# Nanobody replacements against a cupin domain-containing protein

The target is a cupin domain-containing protein from a Deltaproteobacteria bacterium.

Target sequence: MNTTAAARAQENETPKAQLFSLKTPYMQQGRVTQLVAETPNMRIHTKINAEGGENELHTHLAEDHSFIVLEGEMTVFDEKGNQMVVKPYQGVLLPKGAYYRYLNTGDGNLVVLRIGAGVPNKPKAGEPKRIRPDGREILGGSVENKTVPPIEMPGKFFAESAG

Starting nanobody (VHH), numbered sequentially rather than by an antibody scheme: QVQLQESGGGLVQAGGSLRLSCAASGNTLGSYKTGWYRQAPGKEREFVAAIRSDGSTSYADSVKGRFTISRDNAKNTVYLQMNSLKPEDTAVYYCASRGGLYWGQGTQVTVSS

Structure prediction before any mutation:
């Protein structure tokens, strides 16, 4: 009884809550993507864009993807060019397989909470993580309106006091 | 409805200068960021310069020290002063407002050697 209970307790150690902060540098130019929390099924990032930051049109095959705008303005485009303006405290949910790209259409920094989820949220071995509409894997780099090299605003942080 | 109109392109010898203008109607350029982008034949469009509502600016590395972006709020116009032009600067130059939500028609800049 005790040996079985101890073995089960050791095997089933209780997962622990993770405290995380969205503290992320504001950008003078370019963008930053900061992983702030993760499990095998979920990733949470803060993304901050100054200039550029537009990705080419793509989709994620294993991950539902969402953006929640915390500051600024984001415009999201689908594969047909339809657009959706996302303002502070609004979000967009992009189910896996949905094609998208986005622009920072506000005047200053765009601050976005990015949440990706799946079961699991990564592709099976040998499958691409994300693809273009023609089926080819995206290996990196923006296709349109390339971002300038990232430069942080010295000493300026989103959520600086959030602990 | 926002309309952007570029002007000031043309043919110039290497080492020369041009000043591009982007005049807007339907919005106030001083309230939003305005950028210049360029696209050479067979290449992807690339960022050149931007000016934000507070007057701060950004430049691509390839043009720093040679190009200057500025704004005249009274004329609702953004300028790109292009000095020390090189053949590699040959492209169609586009004005874009709000990070690319609105685009002008483009103006051709050709730099001969």
């Amino acid at each position: 009884m005790n040996t079985t209970a101890a073995a089960r307790a050791q095997e089933n150690e209780t997962p622990k809550a993770q405290l995380f902060s969205l503290k992320t540098p504001y950008m003078q130019q370019g963008r930053v993507t900061q992983l702030v929390a993760e499990t095998p099924n979920m990733r949470i990032h803060t993304k901050i864009n100054a200039e550029g930051g537009e990705n080419e049109l793509h989709t994620h095959l294993a991950e539902d993807h969402s953006f929640i705008v915390l500051e600024g303005e984001m415009t999201v485009f689908d594969e047909k060019g339809n657009q959706m303006v996302v303002k502070p405290y609004q979000g967009v949910l992009l189910p896996k397989g949905a094609y998208y790209r986005y622009l920072n259409t506000g005047d200053g920094n765009l601050v976005v909470l990015r949440i990706g989820a799946g079961v699991p949220n990564k592709p099976k071995a040998g499958e691409p993580k994300r693809i273009r509409p023609d089926g080819r894997e995206i290996l990196g780099g923006s296709v349109e309106n390339k971002t300038v090299p990232p430069i942080e605003m010295p000493g300026k942080f989103f959520a600086e006091s959030a602990g | 409805q926002v309309q952007l109109q570029e002007s000031g392109g043309g043919l110039v010898q290497a080492g020369g200068s041009l000043r591009l203008s982007c005049a807007a109607s339907g919005n106030t350029l001083g309230s939003y960021k305005t950028g210049w982008y360029r696209q050479a034949p067979g290449k992807e469009r690339e960022f050149v310069a931007a000016i934000r509502s507070d007057g701060s600016t950004s430049y691509a590395d390839s043009v720093k020290g040679r190009f200057t972006i500025s704004r005249d709020n009274a004329k609702n116009t953004v300028y790109l002063q292009m000095n020390s032009l090189k053949p590699e600067d040959t492209a169609v130059y586009y004005c874009a407002s709000r990070g690319g939500l609105y685009w002008g028609q483009g103006t051709q800049v050709t730099v001969s050697s």

All structures and changes in binding described here come from computation, not experiment.

## Step 1: K33Q + S53N + L101I

In the starting nanobody, K33 (CDR1) forms a salt bridge with target E51 and a backbone hydrogen bond to target D107. S53 (CDR2) also hydrogen-bonds to D107, and L101 (CDR3) rests against target T105.

The variant is predicted to bind far worse and cannot be placed reliably, so the starting design remains the current lead. Glutamine cannot match lysine's charge pairing with E51, a plausible cause, though the other replacements may contribute.

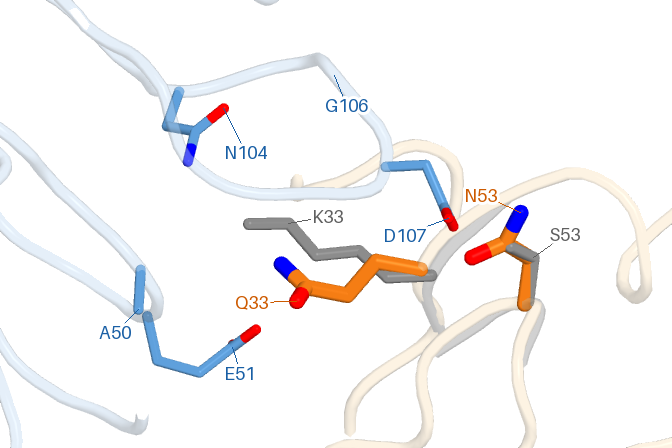
K33Q and S53N near target E51, N104 and D107, with old side chains in gray, new ones in orange and target residues in blue. Dashes in these pictures mark polar contacts in a single prediction; the discussion ignores those that don't recur across predictions.

## Step 2: G99F + G100L

Both CDR3 glycines graze target L103, and G99 also brushes target N104.

Predicted binding is weaker, with no dependable binding geometry, and the glycines stay. Glycine fits tight spaces and allows unusual backbone angles, so two bulky side chains may crowd or reshape the loop.

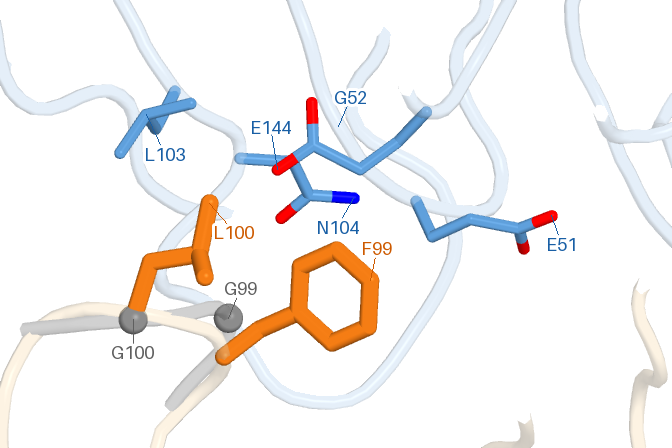
G99F and G100L with target E51, L103 and N104.

## Step 3: K33R + S58A + Y59L

K33 holds target E51 and D107. In CDR2, S58 lightly touches target Q28 and E51, while Y59 skims target Q29.

The modelled interface improves, making this the current lead. R33 keeps both of lysine's interactions, packs against E51 and D107, and adds a hydrogen bond to the backbone of target N104. A58 and L59 make only faint contact, and binder R52 loses its salt bridge to E51. Arginine's longer reach and extra hydrogen-bond donors offer the likeliest explanation, although K33R is not tested alone.

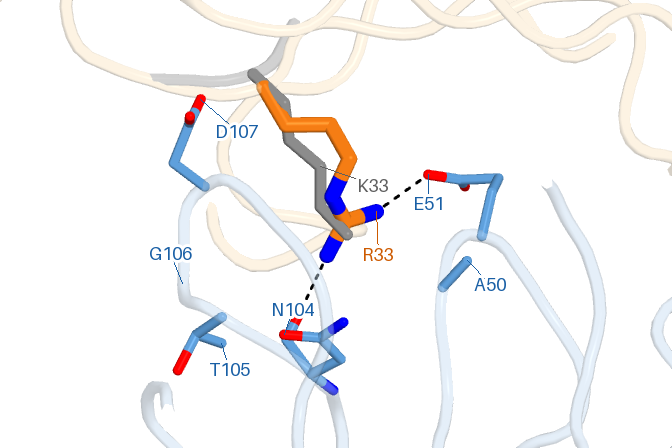
K33R among target E51, N104 and D107.

## Step 4: A50Y + R98Y + G99I

Binder A50 (CDR2) lies against target E51. R98 (CDR3) forms a salt bridge with target E73, packs against target T105 and hydrogen-bonds to its backbone. G99 sits at the edge of target L103 and N104.

This is a much poorer predicted binder, without a trustworthy placement, and it is dropped. Tyrosine cannot supply a positive charge for E73, which may explain the loss, but added bulk at 50 or 99 could also matter.

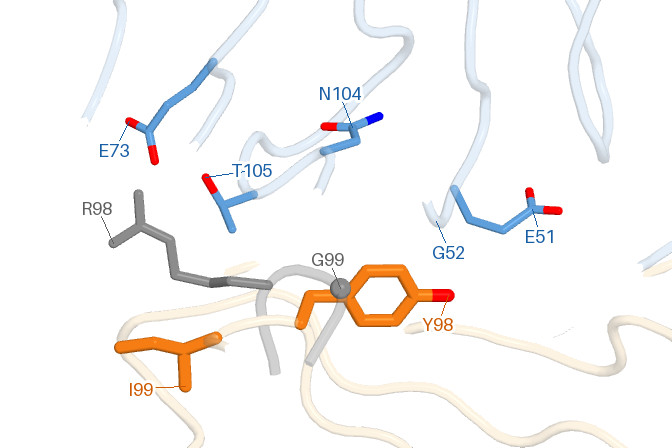
R98Y and G99I beside target E73, N104 and T105.

## Step 5: R33N + A58D

R33 links target E51, N104 and D107, whereas A58 only brushes target Q28.

Predicted binding is far weaker, and the current lead stands. No reliable complex emerges, but asparagine is neutral and probably too short to span arginine's partners. The aspartate also adds negative charge to a binder facing an acidic site.

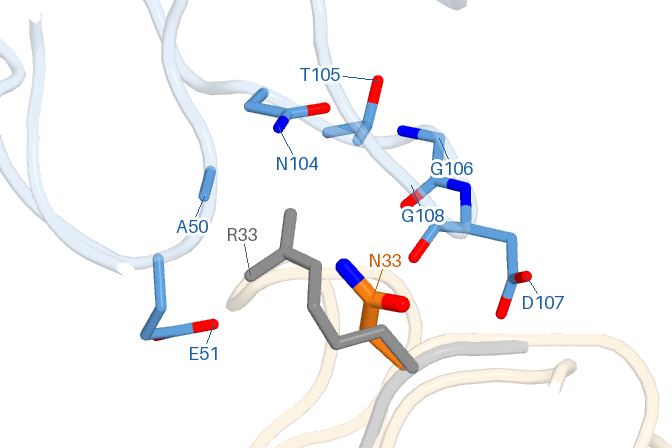
R33N with target E51 and the stretch from N104 to G108.

## Step 6: R98N + L101G

R98 engages target E73 and T105. L101 makes glancing contact with target F77, Q83, L103 and T105.

The modelled interface deteriorates sharply, leaving the new contacts uncertain, and neither replacement is kept. CDR3 gives up a positive charge and a hydrophobic side chain together, so it may have little left to hold on with.

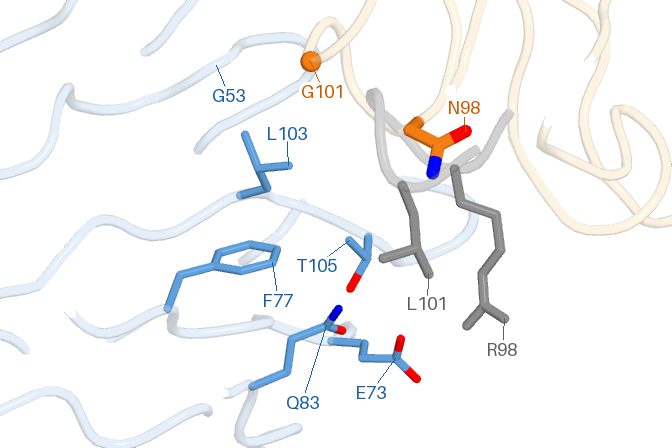
R98N and L101G opposite target E73, F77, L103 and T105.

## Step 7: R52Q + G99D

In the current lead, R52 (CDR2) hydrogen-bonds to the backbone of target Q28, and G99 grazes target L103 and N104.

The variant is predicted to bind much more weakly and is set aside. Its orientation is unresolved, but electrostatics suggests a reason: both replacements make the binder more negative, which should suit target E51, E73 and D107 poorly.

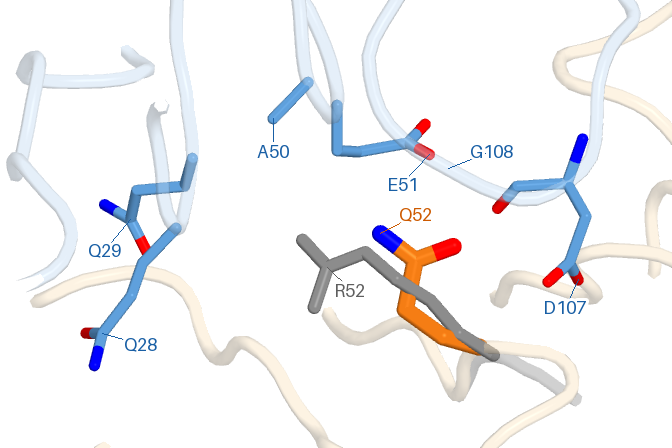
R52Q near target Q28, E51 and D107.

## Step 8: T34V + L59G

T34 (CDR1) has no consistent contact with the target, and L59 just reaches target Q29.

Predicted binding is far stronger, and this becomes the current lead. The contacts do not explain the gain: V34 still has no steady partner, and G59 still only grazes Q29. An indirect effect on loop shape is conceivable, particularly as 34 neighbours R33, but neither replacement can be credited separately.

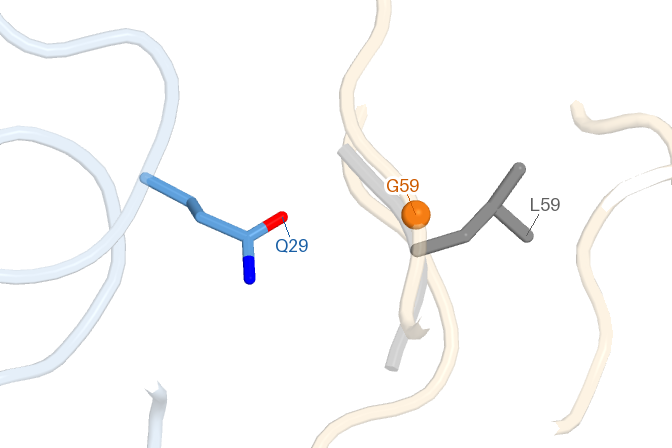
L59G next to target Q29.

## Step 9: Y32N + R52N

Y32 (CDR1) lightly touches target D107. R52 now makes only marginal contact with target Q28, D107 and G108.

The pair yields a far poorer predicted binder with no settled placement, so it is discarded. Such faint contacts hardly account for that. Y32 may support the shape of CDR1, and R52 may attract the acidic surface without forming a salt bridge.

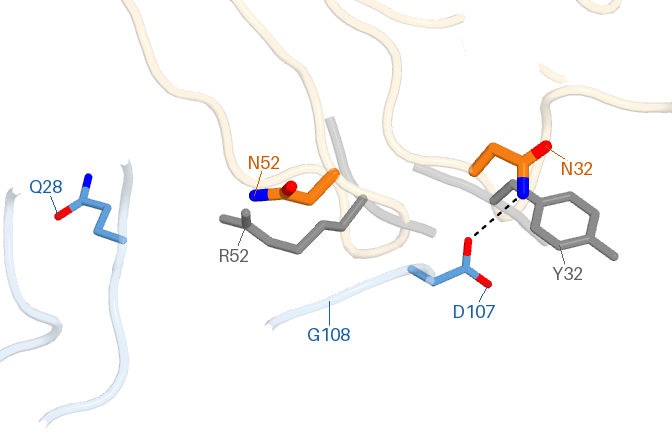
Y32N and R52N with target Q28, D107 and G108.

## Step 10: A50Y + T57S

Binder A50 packs against target E51, and T57 (CDR2) skims target Q28.

This design is predicted to bind more tightly and takes over as the current lead. Y50 keeps the E51 packing and adds a hydrogen bond to the Q28 backbone. S57 has no steady contact, and framework F47 stops packing against E51.

Tyrosine offers both a ring for packing and a hydroxyl for bonding, which plausibly helps, though T57S may contribute. The result also points toward R98Y or G99I as the trouble in step 4.

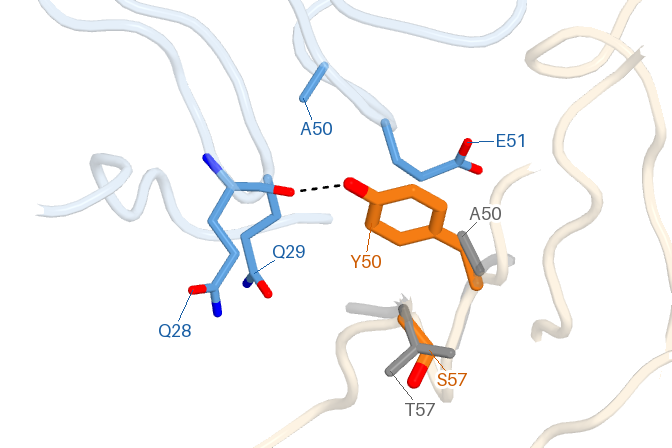
A50Y and T57S beside target Q28, Q29 and E51.

## Step 11: S31L + Y32L

These CDR1 residues both brush target D107, and Y32 also grazes target T105.

The variant is predicted to bind far worse, and the current lead is retained. No reliable geometry shows why. Leucines may be poor neighbours for the charged D107, or losing Y32, as in step 9, may disturb the loop that presents R33.

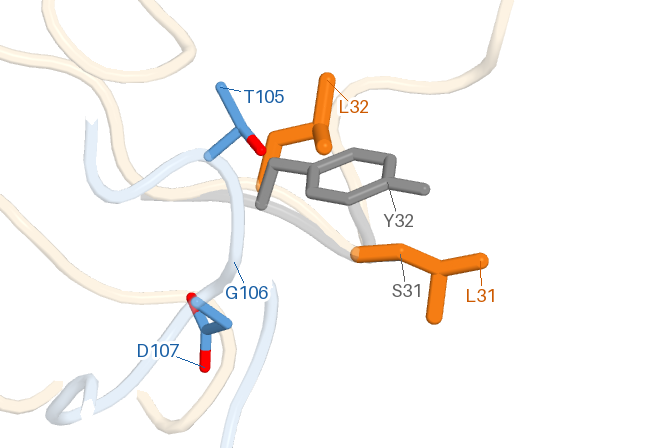
S31L and Y32L along target T105, G106 and D107.

## Step 12: R33N + R52A + A58I

R33 now pairs with target E51, packs against and hydrogen-bonds to target N104, and bonds to the backbones of N104 and G106. Its own backbone holds target D107. R52 grazes target D107, G108 and M153, while A58 packs against target Q28.

Predicted binding is much weaker, with no credible docked arrangement, and nothing carries forward. Removing two arginines probably costs both the R33 network and general charge attraction. Isoleucine may also be too large beside Q28.

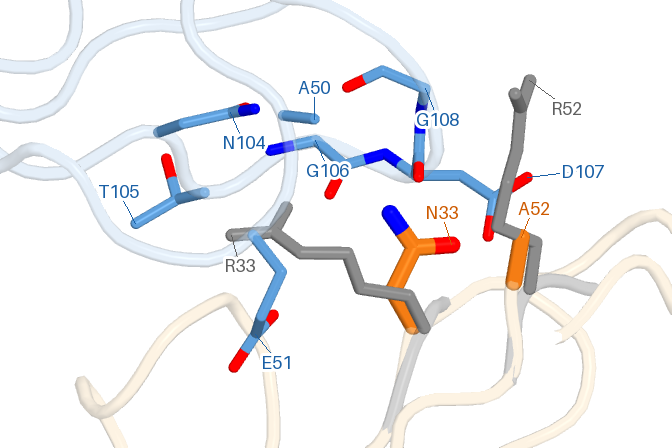
R33N and R52A with target E51, N104, G106 and D107.

## Step 13: R98L + G99N

R98 holds target E73 and T105, and G99 lightly contacts target E51, L103 and N104.

The modelled interface deteriorates badly enough that new contacts cannot be assigned, and the current lead stays. Leucine can mimic arginine's hydrocarbon stem but not its charged tip, suggesting that packing alone is insufficient at 98. Losing the glycine is an equally open explanation.

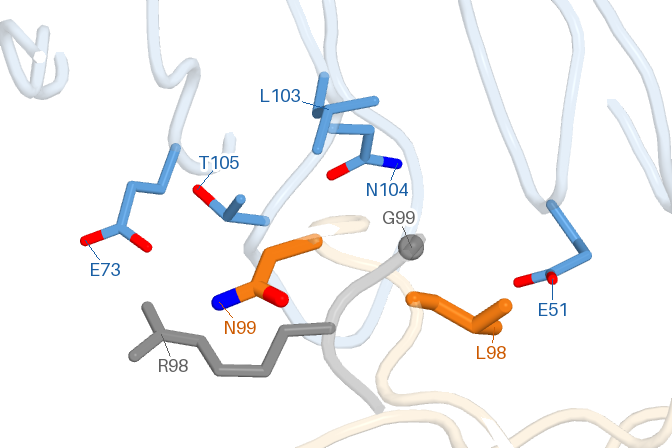
R98L and G99N near target E73, L103, N104 and T105.

## Step 14: R98Q + G99F

The same CDR3 pair changes: R98, the partner of target E73 and T105, and G99, which skirts target E51, L103 and N104.

This variant is also predicted to bind far more weakly, lacks a definite placement and is dropped. Glutamine can hydrogen-bond but cannot form the salt bridge. G99F also appears in the unfavorable step 2, so either replacement could be responsible.

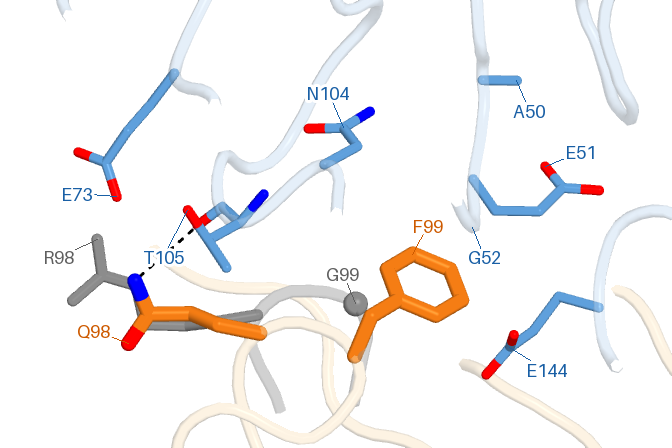
R98Q and G99F facing target E51, E73, N104 and T105.

## Step 15: Y50A + S53L

Y50 bonds to the backbone of target Q28 and lies against target E51. S53 hydrogen-bonds to target D107 through both backbone and side chain.

The result is a much poorer predicted binder whose contacts are unresolved, so both residues stay. Earlier leads tolerate alanine at 50, which casts more suspicion on S53L: it puts a bulky nonpolar group where a hydroxyl met a carboxylate.

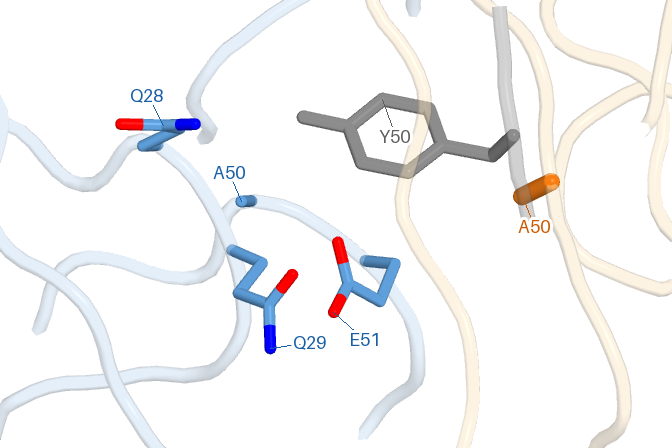
Y50A with target Q28, Q29 and E51.

## Step 16: R33N + G35N + L101F

R33 ties together target E51, N104, G106 and D107. G35 (CDR1) just touches E51, and L101 now packs against target F77 and T105.

Predicted binding is far weaker, no convincing complex forms, and the current lead is unchanged. Every variant carrying R33N fares badly, making it the main suspect, though larger side chains at 35 and 101 could add crowding.

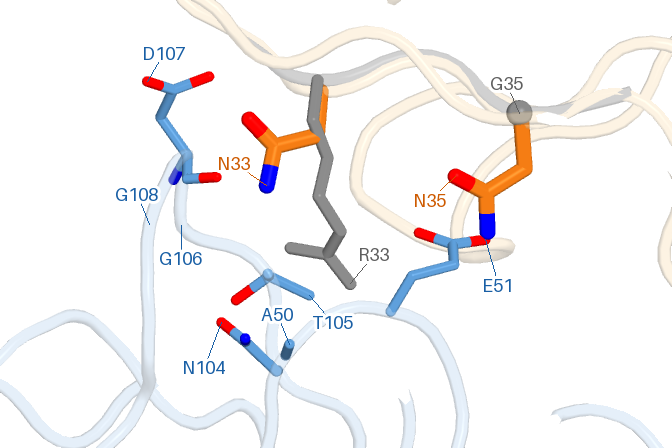
R33N and G35N around target E51, N104 and D107.

## Step 17: R33L + G35Q + G99S

R33 supplies the salt bridge to target E51 and the neighbouring hydrogen bonds. G35 and G99 both graze E51, with G99 also skimming target L103 and N104.

The variant is predicted to bind much worse, cannot be positioned with confidence and is not kept. Leucine's side chain has neither charge nor hydrogen-bond donors, so it probably leaves this polar patch unsatisfied. Filling the space at both glycines may compound the problem.

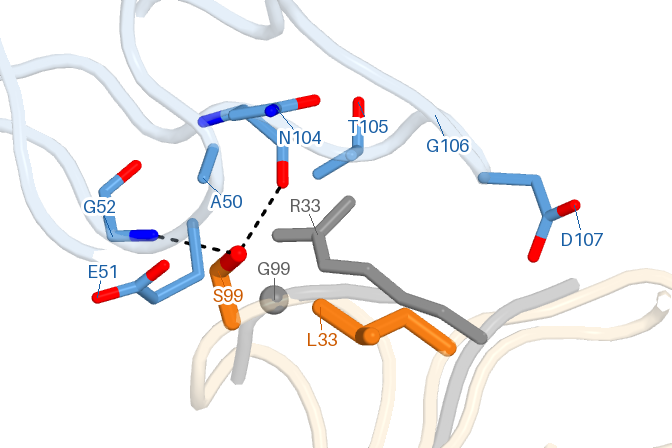
R33L and G99S with target E51, N104, G106 and D107.

## The final design and what this target wants

The best design overall comes from step 10. It carries K33R + T34V + A50Y + T57S + S58A + Y59G and is predicted to bind far better than the start, with a confidently modelled interface.

Final sequence: QVQLQESGGGLVQAGGSLRLSCAASGNTLGSYRVGWYRQAPGKEREFVAYIRSDGSSAGADSVKGRFTISRDNAKNTVYLQMNSLKPEDTAVYYCASRGGLYWGQGTQVTVSS

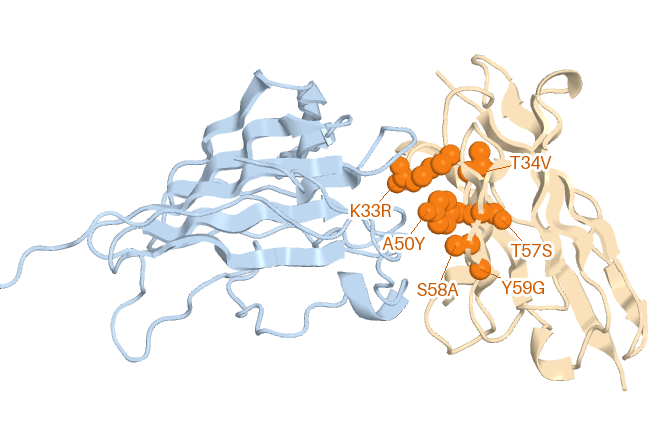
The whole final complex, with the target in pale blue, the binder in pale orange and side chains that differ from the start as orange spheres.

The predictions favor long, positively charged hydrogen-bond donors facing the target's acidic residues. Binder R33 pairs with target E51 while bonding to N104, G106 and D107, and binder R98 pairs with target E73 while holding T105. Every variant with a neutral residue at either position is predicted to bind far worse, although each includes other replacements.

Around these arginines, the favored design has a small hydroxyl side chain at 53 for target D107, tyrosine at 50 for target Q28 and E51, and alanine at 58 against Q28. Leucine at 101 packs against target F77 and T105. The framework contributes too, though it is never varied: Y37 hydrogen-bonds to target E51 and packs against T147 and V148, and F47 also rests on V148. Valine at 34 and glycine at 59 are strongly favored as a pair, despite making almost no contact.

The predictions argue against removing positive charge, adding acidic residues, or placing leucines beside target D107. They also favor keeping binder Y32, R52 and the glycines at 35, 99 and 100. These touch the target only lightly, yet every combination that replaces one is a poorer predicted binder.